Changes to a minibinder against a Frankiaceae AcrR-family regulator

The target was a DNA-binding transcriptional regulator of the AcrR family, from Frankiaceae.

Target sequence: MDRYSHVVSDRRAAAARRLAASHLPVGLDADAVVTAALALIDADGVAGFTIRRLGEQLGVSAPTIYWHVGSKAALLDQVVERVLSNMMLDTDPDQTWDRRLRLFITAAREQLLAHPHVLDLLPAATSRAVTQWSAEALAIMRQAGLTDEDAATFAKVLLLQVLGYARAEAAVRTARSMEPVAGGSGLTYRVRPELLRPELGPDAVLMGTYDLDVQLRIMIELLVAGVEAAIDRARPGRPSPDRAG

Starting binder: DDDDDDDEDKKDRLADLFKKYGKKFSKLAKKLKKNRKNKKKFEKILLKYFLAQYEFYEAFAEIIA

The predicted pose of the binder on its target:
């Protein structure tokens, strides 16, 4: 029933709530409210999070929380903003684009591993931090020397790869359908064999085996290679060797 | 009984996913090897690979959850 007002007032409501939160009653800090909300989401998931439980944690009533934050949705946007802002704390435009790319990926992975339920909040999020995170991806690609069109394409690829990898890693680490590989690195998981149809053969085992560190490393290496290929394509005029076939 | 039906559903969904993307990744890997010195083709194939990988990760995570 609140879907329309949630959408229409998001940006202005979020800004108003942050300002109002900086003037909370004595003993309640806006930063503390967001920290406690994130901790509850980490422990119980998004479905287990309620404003009443947050109030219990903070020693205030649920109406008091609502009065300061406006809505559960507005508070959840602030949680998303916290986590995404933490992904960007160490950005440095003086680094080379490939080092910025590696940092972008590893910082995002670190935060999403620490706060895996935030992935469930991102589709509805209207936080300014989502826009800023996307703009950082685009800035890295522009620094690499890509055209505007190619930079937008590779920035979208980067964002999708990070989100897809993080979703898969979170699921692989926790799902009952997965088991660790005995004698592996400790970061290798496989689909439980009883869930694989035997007629698929050994390729099903390969497709169902997930080495988290190797997949992250290959993703980074392939992204860098793809961007480098796009840079070379955009610089025509290098003579081909006469004996190139 | 619902648990048994869920496991049979997961088997079918995994089989469908692995057949579809096993073929797709195999084709893309061969094309990447063939074109590793042709930067324009390599980039195009790699972008297709990244889209397929994202689609696979999303579907895989949903099935195993």
């Amino acid at each position: 029933m609140d879907r329309y007002s949630h959408v229409v007032s998001d940006r202005r409501a979020a800004a108003a709530r942050r300002l109002a939160a900086s003037h909370l009653p004595v003993g309640l800090d806006a930063d503390a409210v967001v920290t406690a909300a994130l901790a509850l989401i980490d422990a119980d998931g998004v479905a287990g999070f309620t404003i009443r439980r947050l109030g219990e944690q903070l020693g205030v009533s649920a109406p008091t929380i609502y009065w300061h934050v406006g809505s559960k949705a507005a508070l959840l946007d602030q949680v998303v903003e916290r986590v995404l802002s933490n992904m960007m704390l160490d950005t440095d435009p003086d680094q080379t684009w490939d080092r910025r790319l590696r940092l972008f990926i590893t910082a995002a992975r670190e935060q999403l591993l620490a706060h895996p339920h935030v992935l469930d909040l991102l589709p509805a999020a209207t936080s300014r931090a989502v826009t800023q995170w996307s703009a950082e991806a685009l800035a890295i690609m522009r620094q690499a020397g890509l055209t505007d069109e190619d930079a937008a394409t590779f920035a979208k690829v980067l964002l999708l790869q990070v989100l897809g990898y993080a979703r898969a890693e979170a699921a692989v680490r926790t799902a009952r359908s997965m088991e660790p590989v005995a004698g592996g690195s400790g970061l290798t998981y496989r689909v439980r064999p009883e869930l694989l149809r035997p007629e698929l053969g050994p390729d099903a085992v390969l497709m169902g085996t997930y080495d988290l560190d190797v997949q992250l490393r290959i993703m980074i290496e392939l992204l860098v290679a793809g961007v480098e290929a796009a840079i070379d394509r955009a610089r025509p005029g290098r003579p081909s060797p006469d004996r190139a076939g | 009984d619902d648990d048994d039906d869920d496991d049979e559903d997961k088997k079918d969904r995994l089989a469908d996913l692995f057949k579809k993307y096993g073929k797709k990744f195999s084709k893309l890997a061969k094309k990447l090897k063939k074109n590793r010195k042709n930067k324009k083709k390599f980039e195009k194939i790699l972008l297709k690979y990244f889209l397929a990988q994202y689609e696979f990760y999303e579907a895989f995570a949903e099935i195993i959850a």

Every structure and effect described here was computed, and none has been confirmed by experiment.

1. Relative to the starting binder, E43Y did essentially nothing to predicted binding. E43, on the binder's second helix, formed a salt bridge with target R233 but also lay near the like-charged target D150. Tyrosine hydrogen-bonded to D150 and still touched target F154, A230 and R233. The lost salt bridge and the relieved repulsion may have cancelled out.

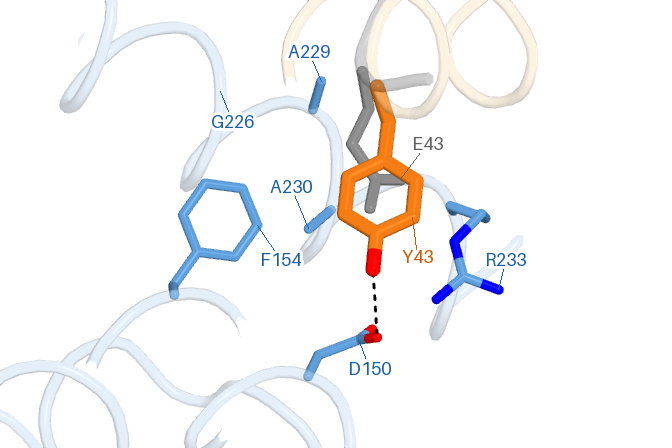
E43Y near target D150, F154 and R233, with the old side chain gray, the new one orange and target residues blue. Throughout, dashed lines are the polar contacts of just the one model drawn; the text follows the consensus of the predictions, so the two can differ.

2. For F50W, predicted binding went down. Binder F50 sat among target V157, Q161, L222 and L223, a largely nonpolar patch. Tryptophan kept these contacts and reached target F154, but binder L47 lost its own contact with F154. The larger ring probably crowded its neighbour.

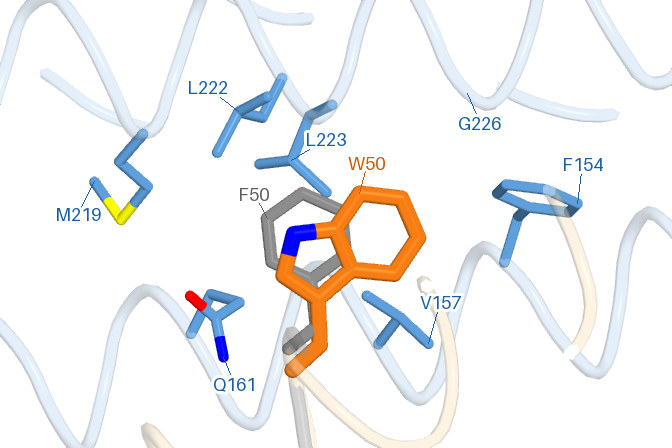
F50W among target F154, V157, Q161, L222 and L223.

3. F50R was predicted to destabilize the complex severely. The mutant could not be placed reliably on the target. Arginine would bring a charge among valine and leucine side chains, and the cost of stripping away its water is a likely reason.

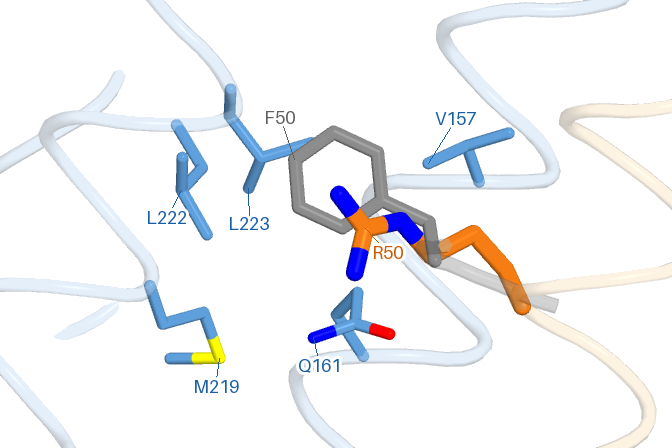
F50R with target V157, Q161, L222 and L223.

4. The K40E mutant improved predicted binding and became the running best. Both lysine and glutamate at this position, near the start of the binder's second helix, lay against target R233. No new salt bridge appeared, but replacing a positive charge beside an arginine with a negative one plausibly eased the approach.

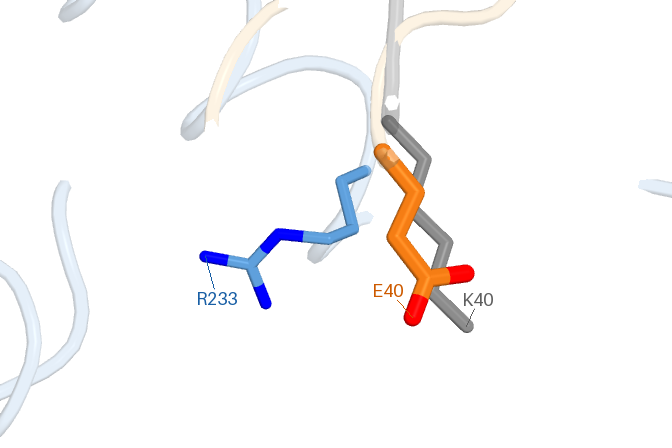
K40E beside target R233.

5. With K39R, predicted binding fell. Binder K39 touched target A229 and D232, whereas arginine kept only D232, and the distant binder K19 lost touch with target L200. The charge was unchanged, and these small losses offered no firm explanation.

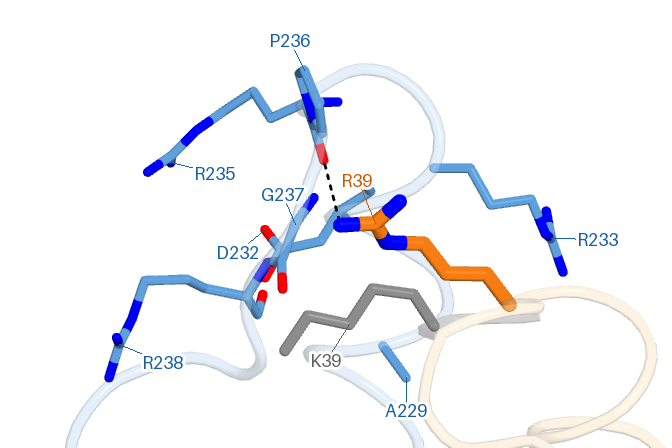
K39R near target A229, D232 and R233.

6. Together, K11R and I64P greatly destabilized the modelled complex, leaving no dependable binding arrangement. K11, on the binder's first helix, had rested against target L195 and R197. Binder I64 had nestled among target A171, V172, A175 and M178, with a backbone hydrogen bond to S177. Proline could have distorted that helix end, though neither change was tested alone.

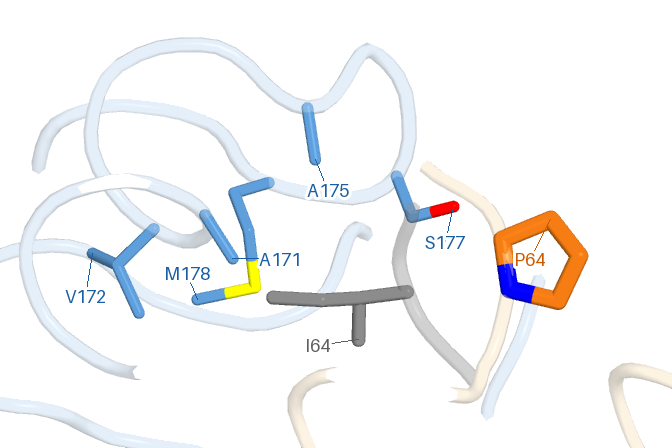
I64P, laid onto the earlier design's pose, with target A171, V172, A175, S177 and M178.

7. The mutant combining F50L and Q53R improved predicted binding and became the running best. Leucine preserved the contacts of F50, including the backbone hydrogen bond to target Q161. Binder Q53 had only grazed target Q161 and Q215, while arginine hydrogen-bonded to the side chain and backbone of Q215. Binder L46 gained target A225 and G226, and binder L47 gained V157, although binder Y57 lost G164 and Y165. A smaller residue at 50 may have let the helix settle closer, but the credit could not be divided.

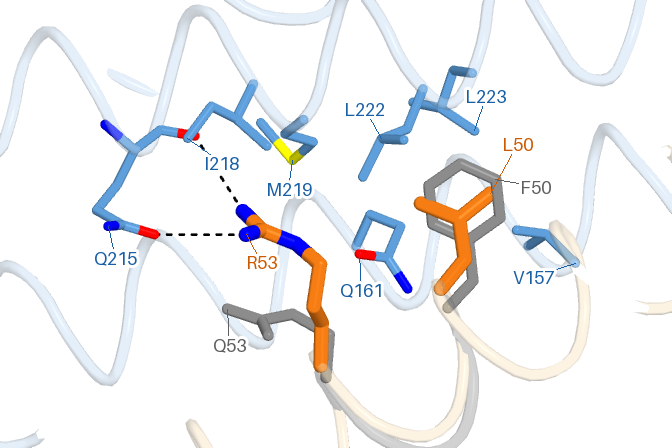
F50L and Q53R with target V157, Q161, Q215, L222 and L223.

8. For N38D, predicted binding was flat. Neither residue at this binder loop position made lasting contact with the target, so the added charge had no evident partner. The change was not kept.

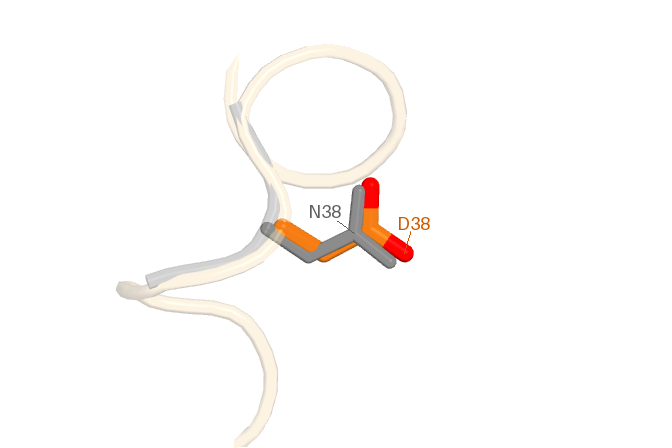
N38D, with no target residue close enough to be drawn.

9. F56Y with Y57N was predicted to stabilize the complex, and both were carried forward. Binder Y56 kept the contact of F56 with target M207, added a hydrogen bond to its backbone and reached target Y210. At binder position 57, asparagine gave up tyrosine's hydrogen bond to target Q215 for one to Y210, kept A168 and touched G164. Binder F60 gained target G208, while binder F18 lost L196 and binder R53 lost its bonds to Q215. The new polar contacts around M207 and Y210 may have outweighed those losses, though neither change was isolated.

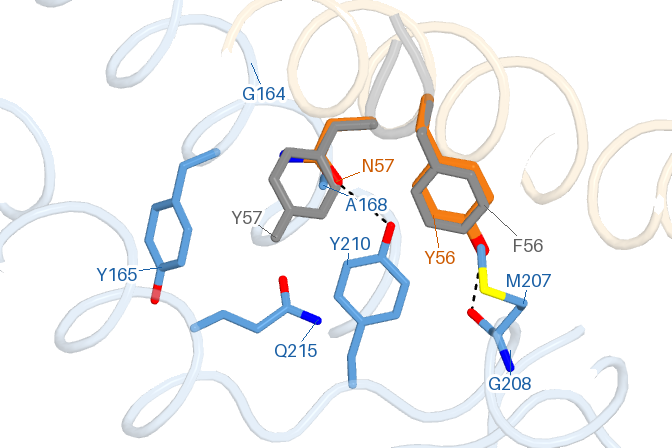
F56Y and Y57N with target G164, A168, M207, Y210 and Q215.

10. The K11E and I64M mutant sharply reduced predicted binding and had no trustworthy placement. Glutamate at binder position 11 might have been expected to suit target R197, and methionine kept position 64 nonpolar. The branched shape of I64 or the contacts of K11 may have mattered, but the pairing left this unresolved.

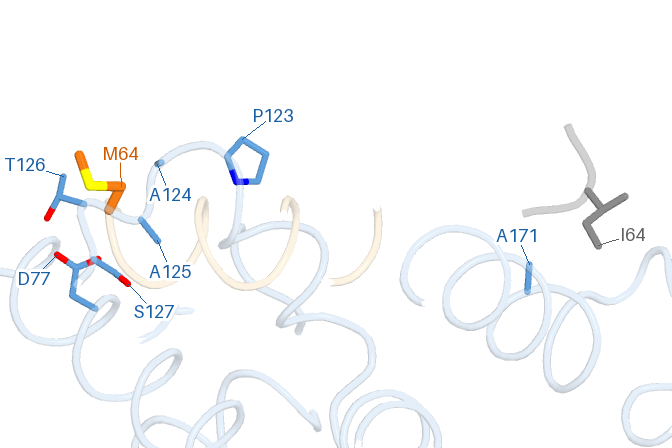
I64M, laid onto the earlier design's pose, with target residues including P123, A124, A125 and A171.

11. For E43Y with L51Y, predicted binding dropped steeply, and no convincing complex emerged. Binder L51 had only brushed target V157, L160 and Q161. Because E43Y had been neutral in the starting binder, suspicion fell on the larger side chain at 51.

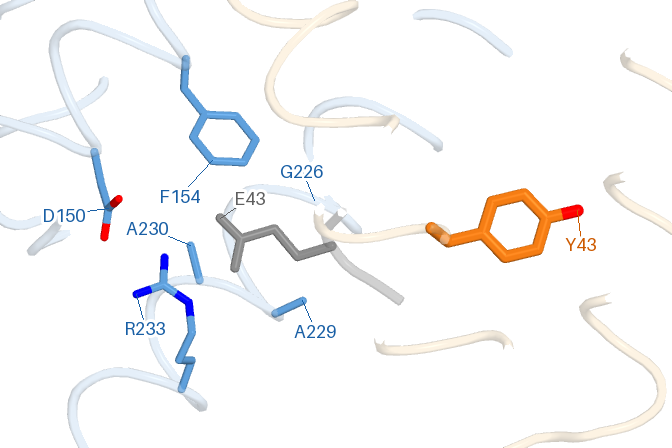
E43Y, laid onto the earlier design's pose, with target D150, F154 and R233.

12. L51Y with E62D strongly destabilized the modelled complex. The binder shifted, and Y51 found no lasting partner. Binder E8 lost its salt bridge to target R197, and binder K10 its hydrogen bond to target S177. Position 62 stayed clear of the target with either acid, again pointing toward L51Y.

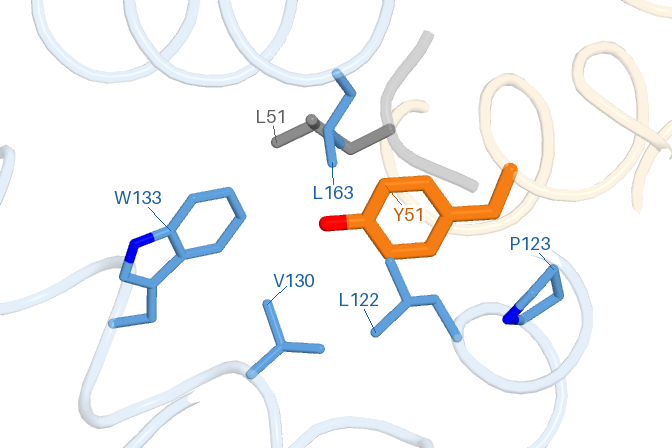
L51Y, with the old binder laid onto the new pose, near target L122, P123, V130, W133 and L163.

13. L51Y alone greatly reduced predicted binding, with no reliable fit to the target. This change was therefore sufficient for a loss like those of the two preceding mutants. Although leucine made only glancing contact, the space beside target V157, L160 and Q161 apparently could not accommodate a bulky phenol.

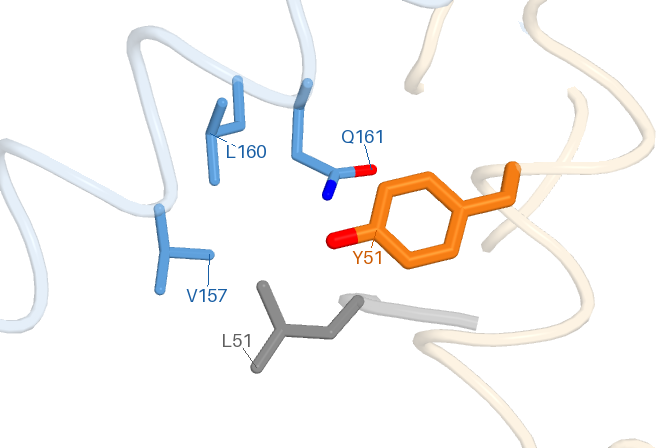
L51Y, laid onto the earlier design's pose, with target V157, L160 and Q161.

14. With L14M and L47F, predicted binding went down. Binder M14 kept the contact with target V191 and added L195, while binder F47 kept F154 and V157 and added T153. However, binder L46 lost target A225 and G226, and binder L50 lost L223. The ring may have pried the second helix outward, although L14M could also have contributed.

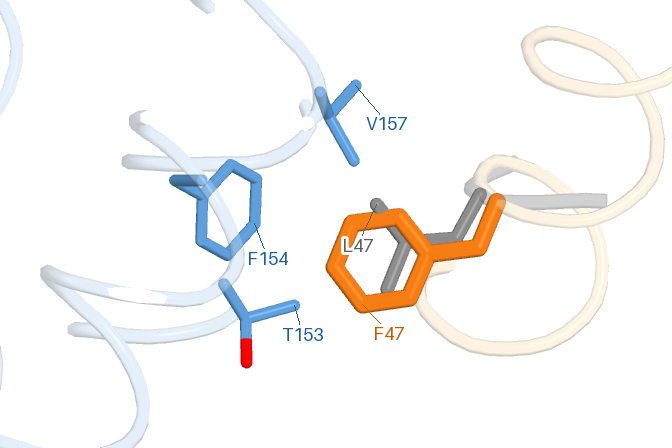
L47F with target T153, F154 and V157.

15. D3S with L50Y was predicted to destabilize the complex greatly. Serine lost the faint contact of binder D3 with target R176. Binder Y50 kept leucine's contacts and hydrogen-bonded to the backbone of target M219 and L223. Other contacts appeared, including binder R53 with target Y165, but binder L46 lost A225 and binder L47 lost V157. As with tryptophan, crowding at 50 was a plausible cause, though D3S was not excluded.

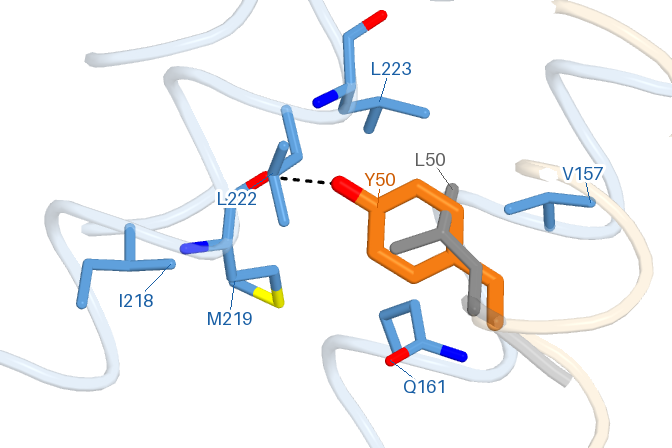
L50Y among target V157, Q161, M219, L222 and L223.

16. The E8D and K11Q mutant made essentially no difference to predicted binding and was not kept. The shorter binder D8 lost the salt bridge to target R197. Binder Q11 removed a like charge beside R197 and hydrogen-bonded to it and to the backbone of target E194. Gain and loss may have balanced.

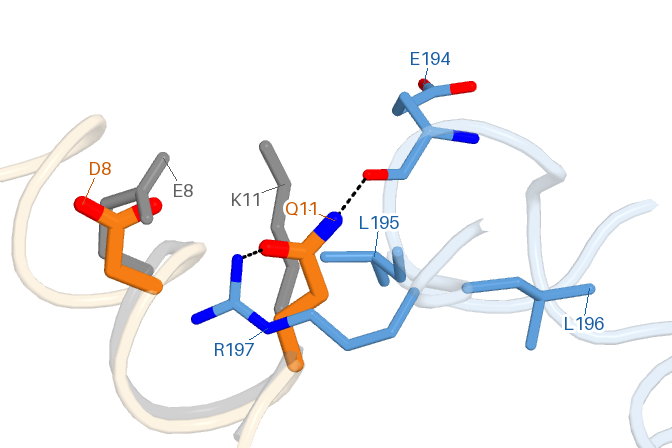
E8D and K11Q with target E194, L195 and R197.

17. For E43P with Y49F, predicted binding held level, and the running best stood. Binder P43 touched target A229, A230 and R233, shedding the salt bridge, the F154 contact and the repulsion from D150. Binder K44 came near the like-charged R233, while binder L51 gained target V157 and binder R53 regained a backbone bond to Q215. Binder F49 still met target L222, suggesting that the hydroxyl was dispensable.

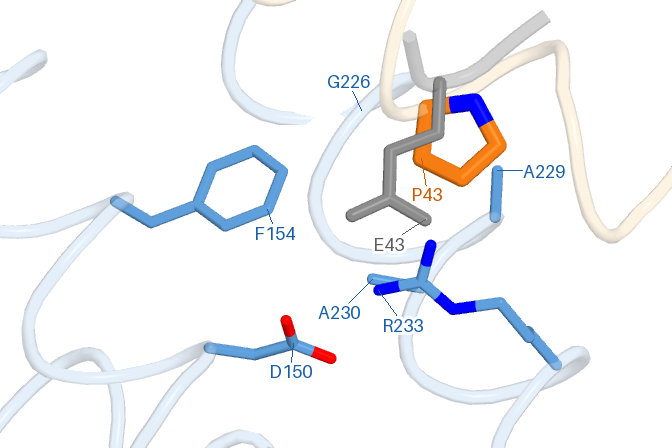
E43P near target D150, F154, A229, A230 and R233.

18. E40S with L47Y destabilized the modelled complex. Binder S40 still touched target R233 but lacked the complementary charge. Binder Y47 kept target V157 and exchanged F154 for T153. Either change could have been responsible, though the result echoed the earlier mutant with a ring at 47.

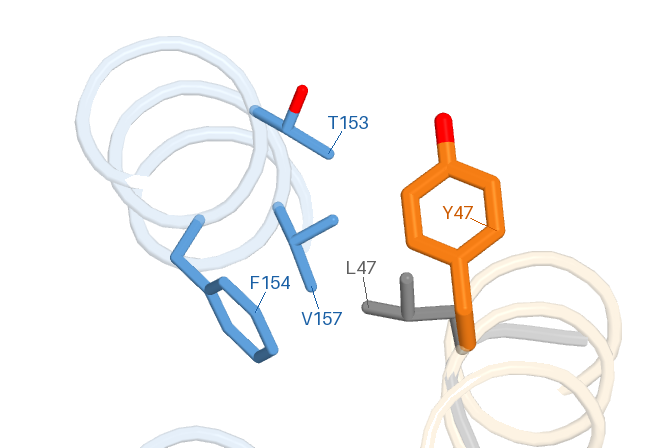
L47Y with target T153, F154 and V157.

The best design overall was that of mutant 9, carrying K40E, F50L, Q53R, F56Y and Y57N. It was predicted to bind far better than the starting binder, with a confidently modelled interface.

Final binder: DDDDDDDEDKKDRLADLFKKYGKKFSKLAKKLKKNRKNKEKFEKILLKYLLARYEYNEAFAEIIA

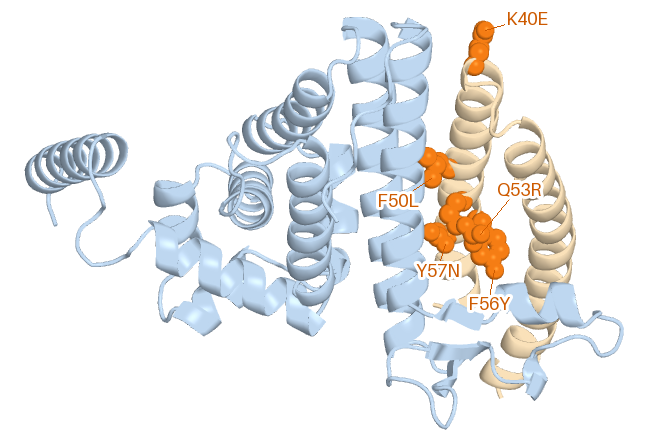
The final complex, with the target pale blue, the binder pale orange and side chains that differ from the start as orange spheres.

The predictions favored a compact nonpolar core on the binder's second helix, with leucines at 46, 47 and 50 against target F154, V157, L222, L223 and A225. Further along, they favored the hydrogen-bonding pair Y56 and N57 at target M207 and Y210. Binder F60 and I64 supplied nonpolar contact around target V172 and M178, and binder F18 and F25 covered M207, although none was varied alone. Binder R53 arrived with an improvement, but its hydrogen bonds did not persist.

At the edges, the predictions favored glutamate over lysine at binder position 40, beside target R233, and lysine over arginine at 39. Acidic binder residues 8 and 12 paired with target R197, and 58 with target R167. Positions 38, 43 and 49 tolerated the changes tried, as did 8 and 11 when changed together to aspartate and glutamine.

The clearest things to avoid were arginine or tryptophan at binder position 50 and tyrosine at 51. Tyrosine at 50, aromatic rings at 47 and replacements of I64 also fared poorly, though only alongside other changes. In the core, a larger side chain that gained contacts for itself often cost its neighbours theirs.